Nanobody mutations at a stress-response A/B barrel domain

A proline marked the binding site on this stress-response A/B barrel domain-containing protein from Selenastraceae, sitting where a helix rich in charged residues gave way to a β-strand. All structures and outcomes here reflect a computational view of the interface, and none was measured in a laboratory.

Target sequence: MAAHVQHVVVIKFQEHTSDDQIAAFFADALEMTKHIPGITKFVHGPNCSPEGLTGDFTHAFIMSFESAAARDGYLPHDKHEEFKAKWLPSVEKIFVIDI

Starting nanobody: QVQLVESGGGLVQAGGSLRLSCAASRRLTSNTIVAWFRQAPGKEREFVAKIDWGDGRTTYGDSVKGRFTISRDKGKNTVYLQMDSLKPEDTAVYYCAAYIMRRRGHITRITSYWGQGTQVTVSS

A model of the two together, with the target as the first chain:
Amino acid sequence: MAAHVQHVVVIKFQEHTSDDQIAAFFADALEMTKHIPGITKFVHGPNCSPEGLTGDFTHAFIMSFESAAARDGYLPHDKHEEFKAKWLPSVEKIFVIDI
Amino acid sequence: QVQLVESGGGLVQAGGSLRLSCAASRRLTSNTIVAWFRQAPGKEREFVAKIDWGDGRTTYGDSVKGRFTISRDKGKNTVYLQMDSLKPEDTAVYYCAAYIMRRRGHITRITSYWGQGTQVTVSS
Repeated sequence: MAAHVQHVVVIKFQEHTSDDQIAAFFADALEMTKHIPGITKFVHGPNCSPEGLTGDFTHAFIMSFESAAARDGYLPHDKHEEFKAKWLPSVEKIFVIDI
Repeated sequence: QVQLVESGGGLVQAGGSLRLSCAASRRLTSNTIVAWFRQAPGKEREFVAKIDWGDGRTTYGDSVKGRFTISRDKGKNTVYLQMDSLKPEDTAVYYCAAYIMRRRGHITRITSYWGQGTQVTVSS
């Protein structure tokens, strides 16, 4: 069985992005996962770490893939491209790590 | 820092065509994405199309695929939206946006700029 991949994305939204828009961002992301093969889990939320080590990032999600091949198929997938086109103007910065 | 000016909006009958232009005040860099959005009264802003300034790759919203074409002219620092087979449902204010992704260390920063919008009205 191929190794699973955890796609960890840490986000700061633009100052003008409202709480309702942030909720819509994650709702759209969840809906997107239903249309892309090989995604096994999606968790997201605001930072709750008390250590002061988050560098003003505010939110994160973890998208789990059944394999590296599934992750590789997601990256150029039309639904992912549409999601990015809609939402990247609302984002200020992103940090990504896959494990 | 970047100003975007939309033009080309107006009134057109259903089935007709319009071409929108988005001129940038400064030369755009290869890491820039230019996108069109639209917003009808009482509705949320909807993604229409985007073009990667660098390599010319395009993505379209489902409601406009096959009818709209986004393109760019690097010499004129301008992005176009050719809108064919227009429907009353396409009536909206159309906004041009540019967003620039810059890598600084391991972090990608996104800065976005928006135009003021141009009205498109499609009569039945």

Numbering ran sequentially along each chain, not by an antibody scheme. Initially, the binder's CDR3 loop lay along target strand residues Glu92 to Phe95 and reached Leu88 and that proline, Pro89. Its CDR2 and framework faced the target helix. Each step mutated the baseline, the best design up to that point.

1. I110L was predicted to reduce binding greatly. In CDR3, binder Ile110 had rested against target Leu88, Val91, Glu92 and Ile94, its backbone hydrogen-bonded to Gln14 and Glu92. The leucine variant could not be placed reliably, suggesting that shape mattered here as well as hydrophobicity.

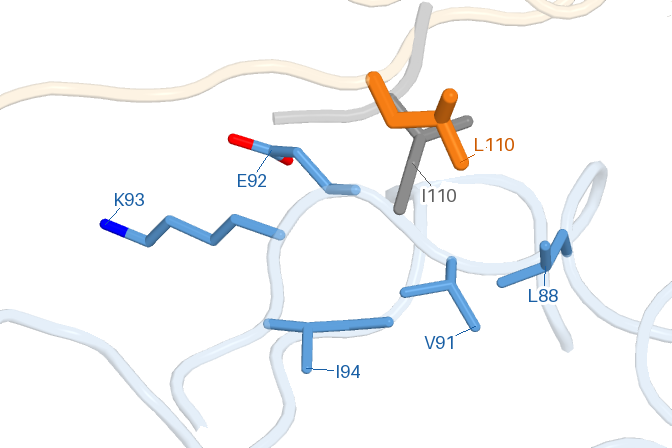
I110L is overlaid on the earlier pose, with the old side chain gray, the new one orange, and target Leu88 and Val91 to Ile94 blue. Dashes in these pictures mark polar contacts in a single prediction; some don't hold up in repeat predictions, and the text doesn't count them.

2. R109Q with I110M impaired modelled binding. Binder Arg109 had formed a salt bridge with target Glu92. The nanobody now adopted another pose, with Gln109 against target Lys41 and Val43, and Met110 against target Lys41 and Phe42. The move could not be assigned to either mutation alone.

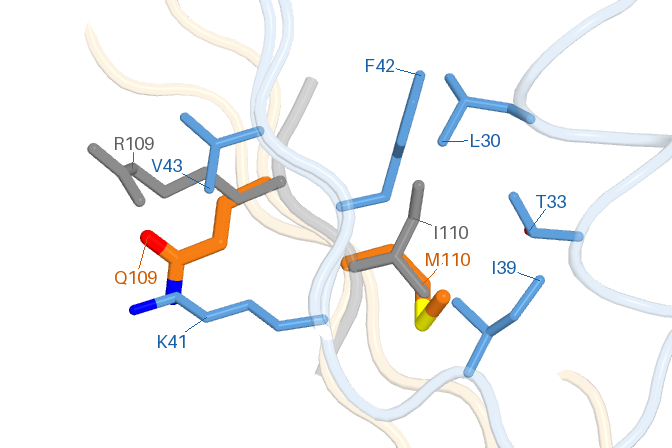
R109Q and I110M are shown near target Lys41, Phe42 and Val43, with the old binder laid onto the new pose.

3. T108V with I110W was expected to weaken binding greatly. Binder Val108 retained the backbone bond to target Ile94. Binder Trp110 hydrogen-bonded to the backbone of target Leu88 and Val91 but lost the bonds to Glu92 and Gln14. Its bulky ring may have disturbed the strand pairing, although neither mutation was tested separately.

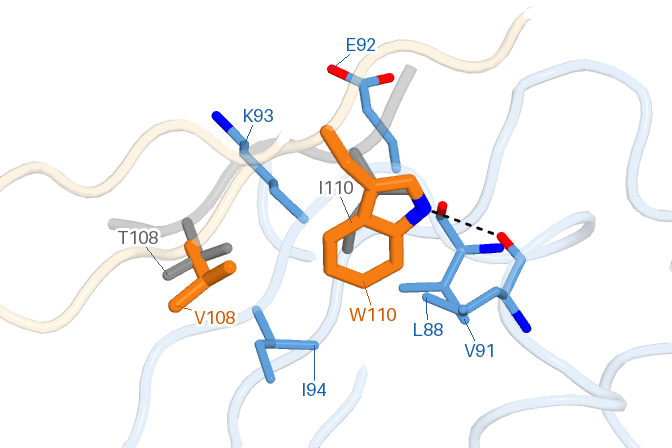
T108V and I110W are shown with target Leu88, Val91, Glu92 and Ile94.

4. For the I107W variant, predicted affinity held roughly steady, and the baseline was retained. Binder Ile107 had touched target Phe57 and Lys93. Tryptophan also reached Phe95, while binder Arg109 stopped leaning on target Lys93, so gain and loss may have cancelled.

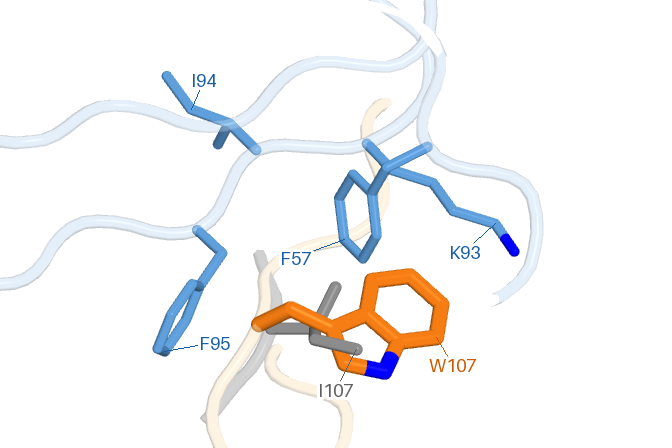
I107W is shown with target Phe57, Lys93 and Phe95.

5. H106G with R109D was computed to reduce binding sharply, and no reliable placement emerged. Binder His106 had contacted target Phe95, and glycine removed that side chain. Aspartate replaced the binder's salt-bridge partner for target Glu92 with a like charge. Either change could have been responsible.

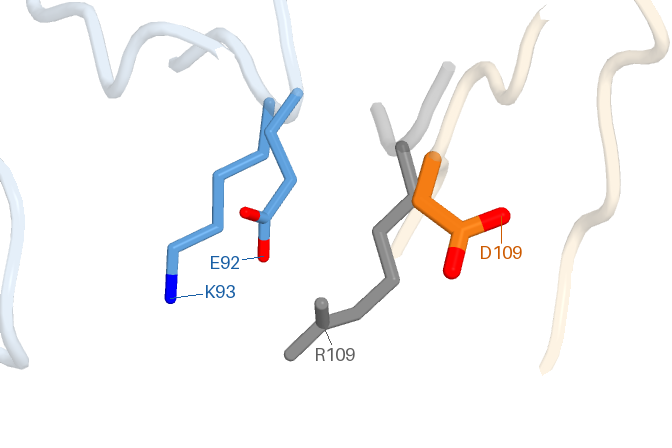
R109D is overlaid on the earlier pose beside target Glu92 and Lys93.

6. R109P severely impaired predicted binding. Binder Pro109 only grazed target Glu92 and Lys93, the salt bridge was gone, and some contacts with the target helix lapsed. Loss of charge and proline's restricted backbone, which suits strands poorly, were both plausible causes.

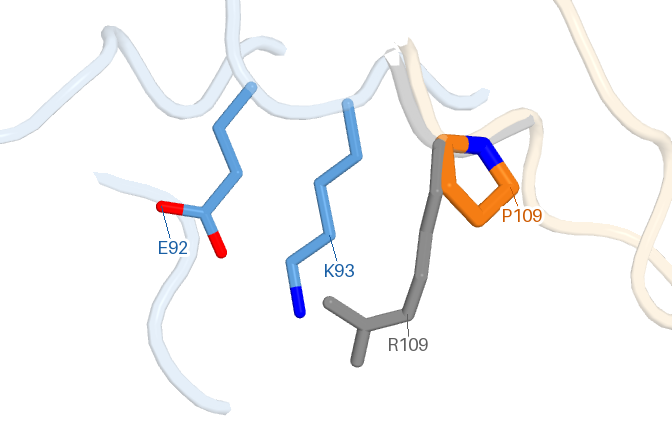
R109P is shown with target Glu92 and Lys93.

7. Y99F with S112Y was expected to weaken binding. In CDR3, binder Phe99 kept tyrosine's contacts with target Leu88 and Pro89. Binder Ser112 had hydrogen-bonded to the backbone of target Pro89, whereas its replacement touched target Gln14 and bonded to His16. Binder Ile110 lost its bond to target Gln14.

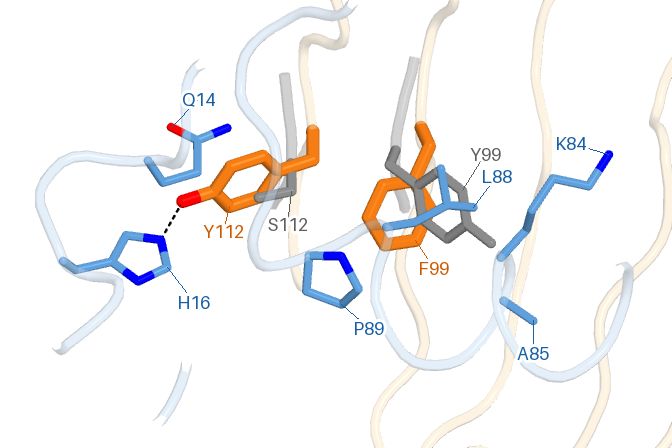
Y99F and S112Y are shown with target Gln14, His16, Leu88 and Pro89.

8. For Y99F alone, predicted affinity improved, and this variant became the baseline. Binder Phe99 still lay against target Leu88 and Pro89, a nonpolar patch that may have preferred a ring without a hydroxyl. The gain came although binder Ser112 left target Pro89 and binder Ile110 lost its bond to target Gln14. This implicated S112Y in the preceding decline.

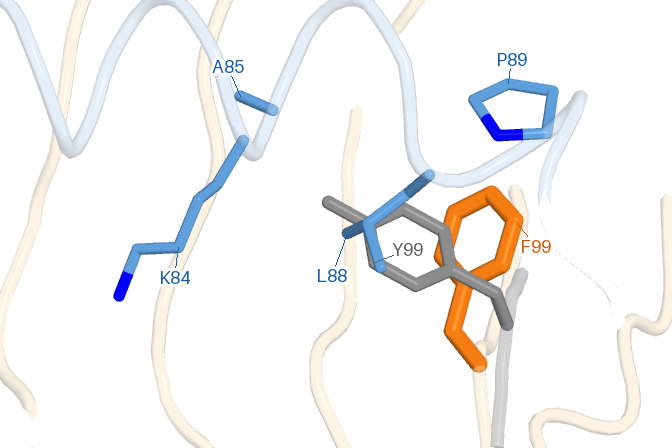
Y99F is shown with target Lys84, Ala85, Leu88 and Pro89.

9. R57I with T108L impaired computed binding. In the new baseline, Arg57 of binder CDR2 formed a salt bridge with target Glu81, whereas isoleucine made no lasting contact. Binder Leu108 kept the backbone bond to target Ile94 and added side-chain contact. The lost bridge was the likelier cause, though it was not isolated.

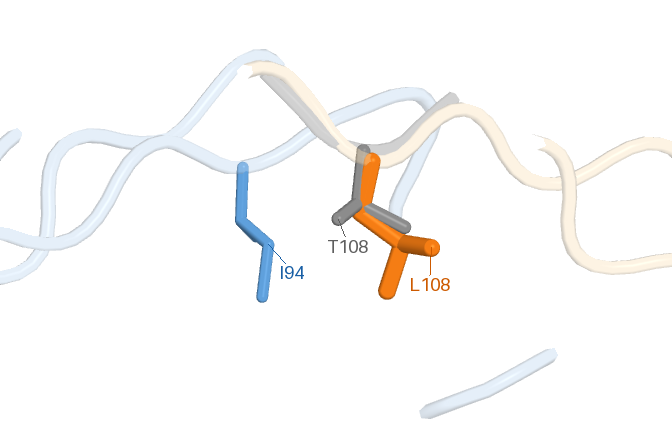
T108L is shown with target Ile94.

10. I107V was expected to leave binding essentially unchanged and was not adopted. Like the baseline's isoleucine, binder Val107 met target Phe57, Lys93 and Phe95. Together with I107W, this suggested room for hydrophobic side chains of quite different sizes.

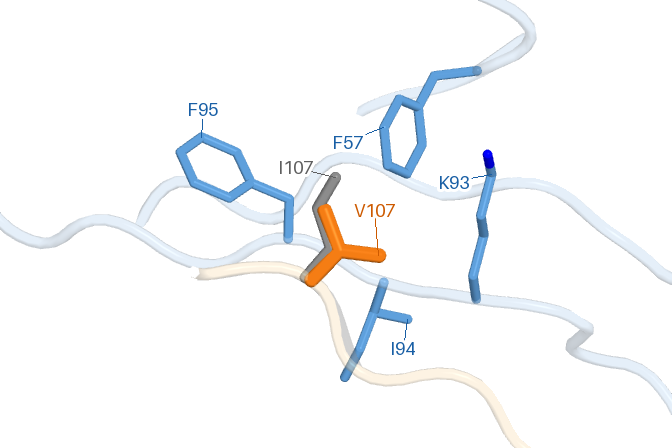
I107V is shown with target Phe57, Lys93 and Phe95.

11. For H106A with I110R, predicted affinity declined steeply. Binder Ala106 still touched target Phe95. Binder Arg110 preserved the backbone bond to target Glu92 but lost contact with Leu88 and Val91. A charge probably suited that nonpolar surface poorly, although H106A may have contributed.

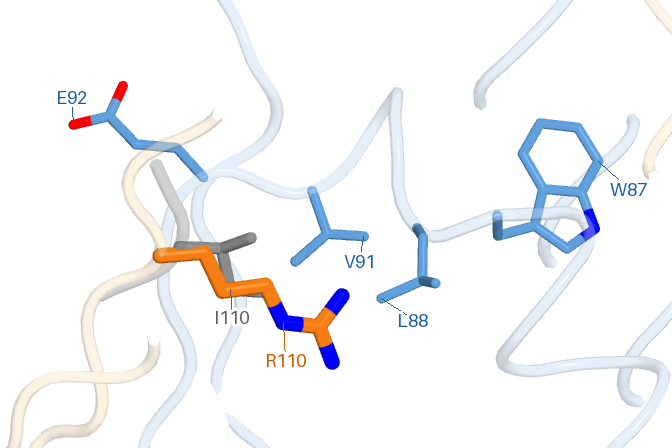
I110R is shown with target Trp87, Leu88, Val91 and Glu92.

12. H106L was predicted to enhance binding and joined Y99F in the baseline. Binder residue 106 contacted target Phe95 before and after, so the contacts alone did not explain the gain. Leucine may have offered the aromatic ring a better partner than the more polar histidine.

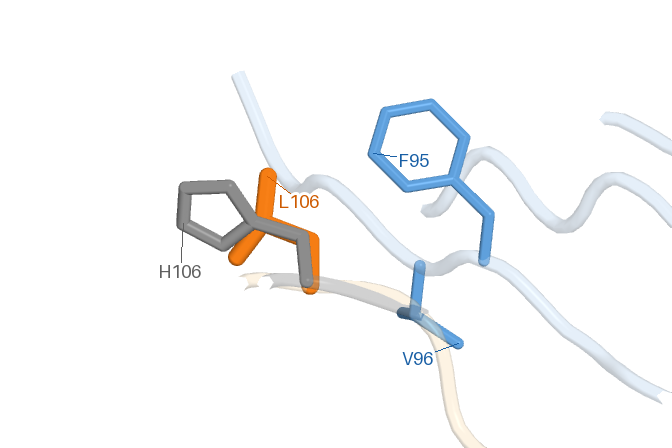
H106L is shown with target Phe95 and Val96.

13. T59S impaired modelled binding. Thr59 of binder CDR2 had sat against target Glu81 and Glu82, which serine scarcely reached. Threonine's methyl group apparently supplied useful packing even on this charged stretch of helix.

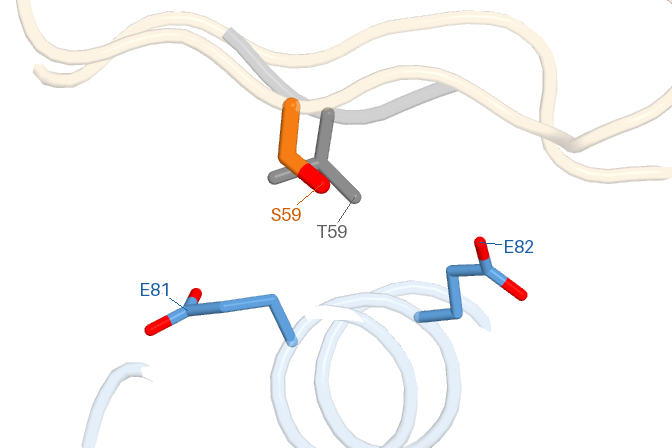
T59S is shown with target Glu81 and Glu82.

14. I33R with S112Q was expected to strengthen binding, and both entered the baseline. In CDR1, binder Arg33 largely gave up isoleucine's contact with target Leu88. Binder Gln112 touched target Pro89 and hydrogen-bonded to its backbone, restoring contacts that serine had lost. Binder Arg57 also gained a salt bridge with target Asp78. Neither mutation could be credited alone.

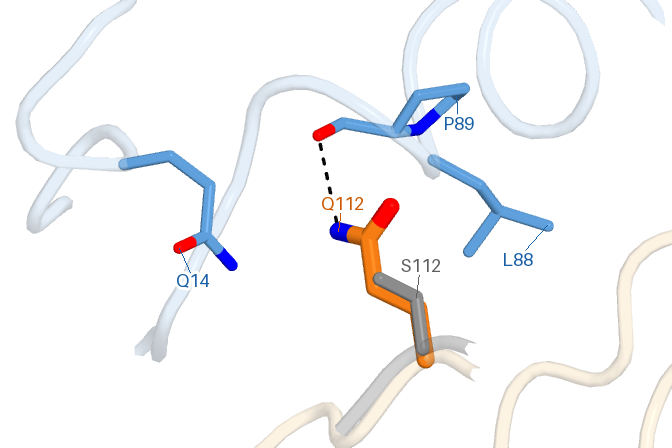
S112Q is shown with target Gln14, Leu88 and Pro89.

15. For the F99V variant, predicted affinity declined. Binder Val99 only brushed target Leu88 and Pro89, and binder Arg45 lost contact with that proline. Valine was probably too short to replace the ring, despite added contacts from binder Ile110 to target Glu92 and Lys93.

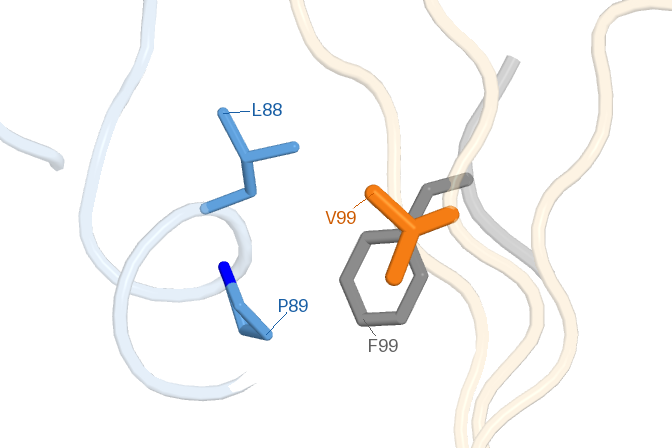
F99V is shown with target Leu88 and Pro89.

16. T108I had no appreciable predicted effect on binding and was not adopted. Both residues at binder position 108 made the same backbone bond to target Ile94, an interaction that presumably depended little on the side chain.

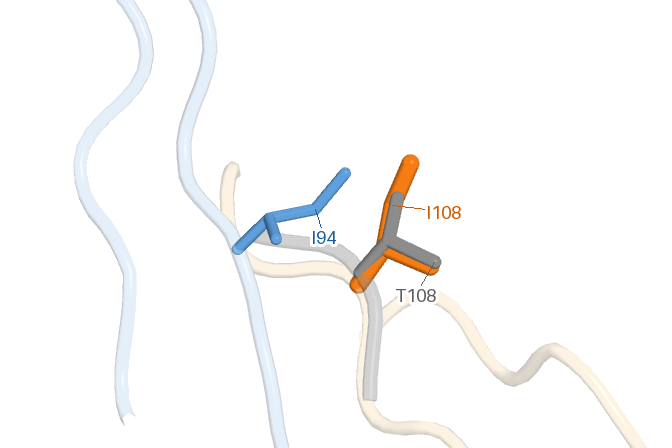
T108I is shown with target Ile94.

The best design overall carried I33R, Y99F, H106L and S112Q. Its interface was modelled with confidence, and it was predicted to bind far better than the starting nanobody.

Final sequence: QVQLVESGGGLVQAGGSLRLSCAASRRLTSNTRVAWFRQAPGKEREFVAKIDWGDGRTTYGDSVKGRFTISRDKGKNTVYLQMDSLKPEDTAVYYCAAFIMRRRGLITRITQYWGQGTQVTVSS

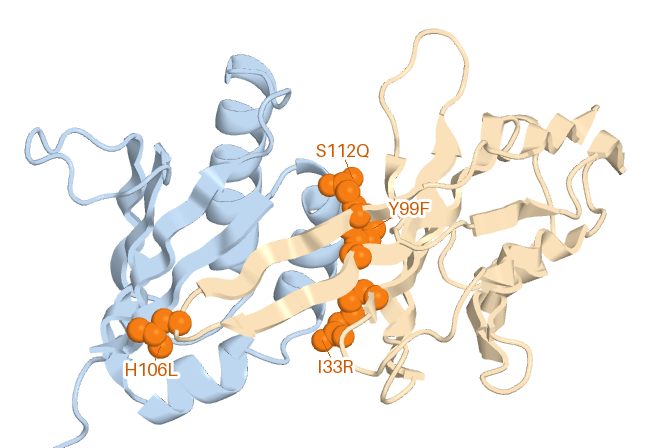
The final complex is shown with the target pale blue, the binder pale orange, and side chains that differ from the start as orange spheres.

The predictions favored a binder whose backbone at positions 108 and 110 paired with target Ile94 and Glu92, with nonpolar side chains nearby. These were binder Ile110 against target Leu88 and Val91, binder Phe99 against target Leu88 and Pro89, and binder Leu106 against target Phe95. Binder position 107 accepted small or large hydrophobic residues, and binder Gln112 and Arg33 were favored as a pair. Along the helix, the favored design met target Asp78, Glu81 and Glu82 with the positive charges of binder Lys50, Arg57 and Lys65 and the packing of Thr59.

The predictions disfavored shortening binder position 99 to valine or 59 to serine, and placing proline at 109 or tyrosine at 112. Every variant that replaced binder Ile110, Arg109 or Arg57 fared worse, although most carried a second mutation. At position 110, even leucine alone was strongly disfavored.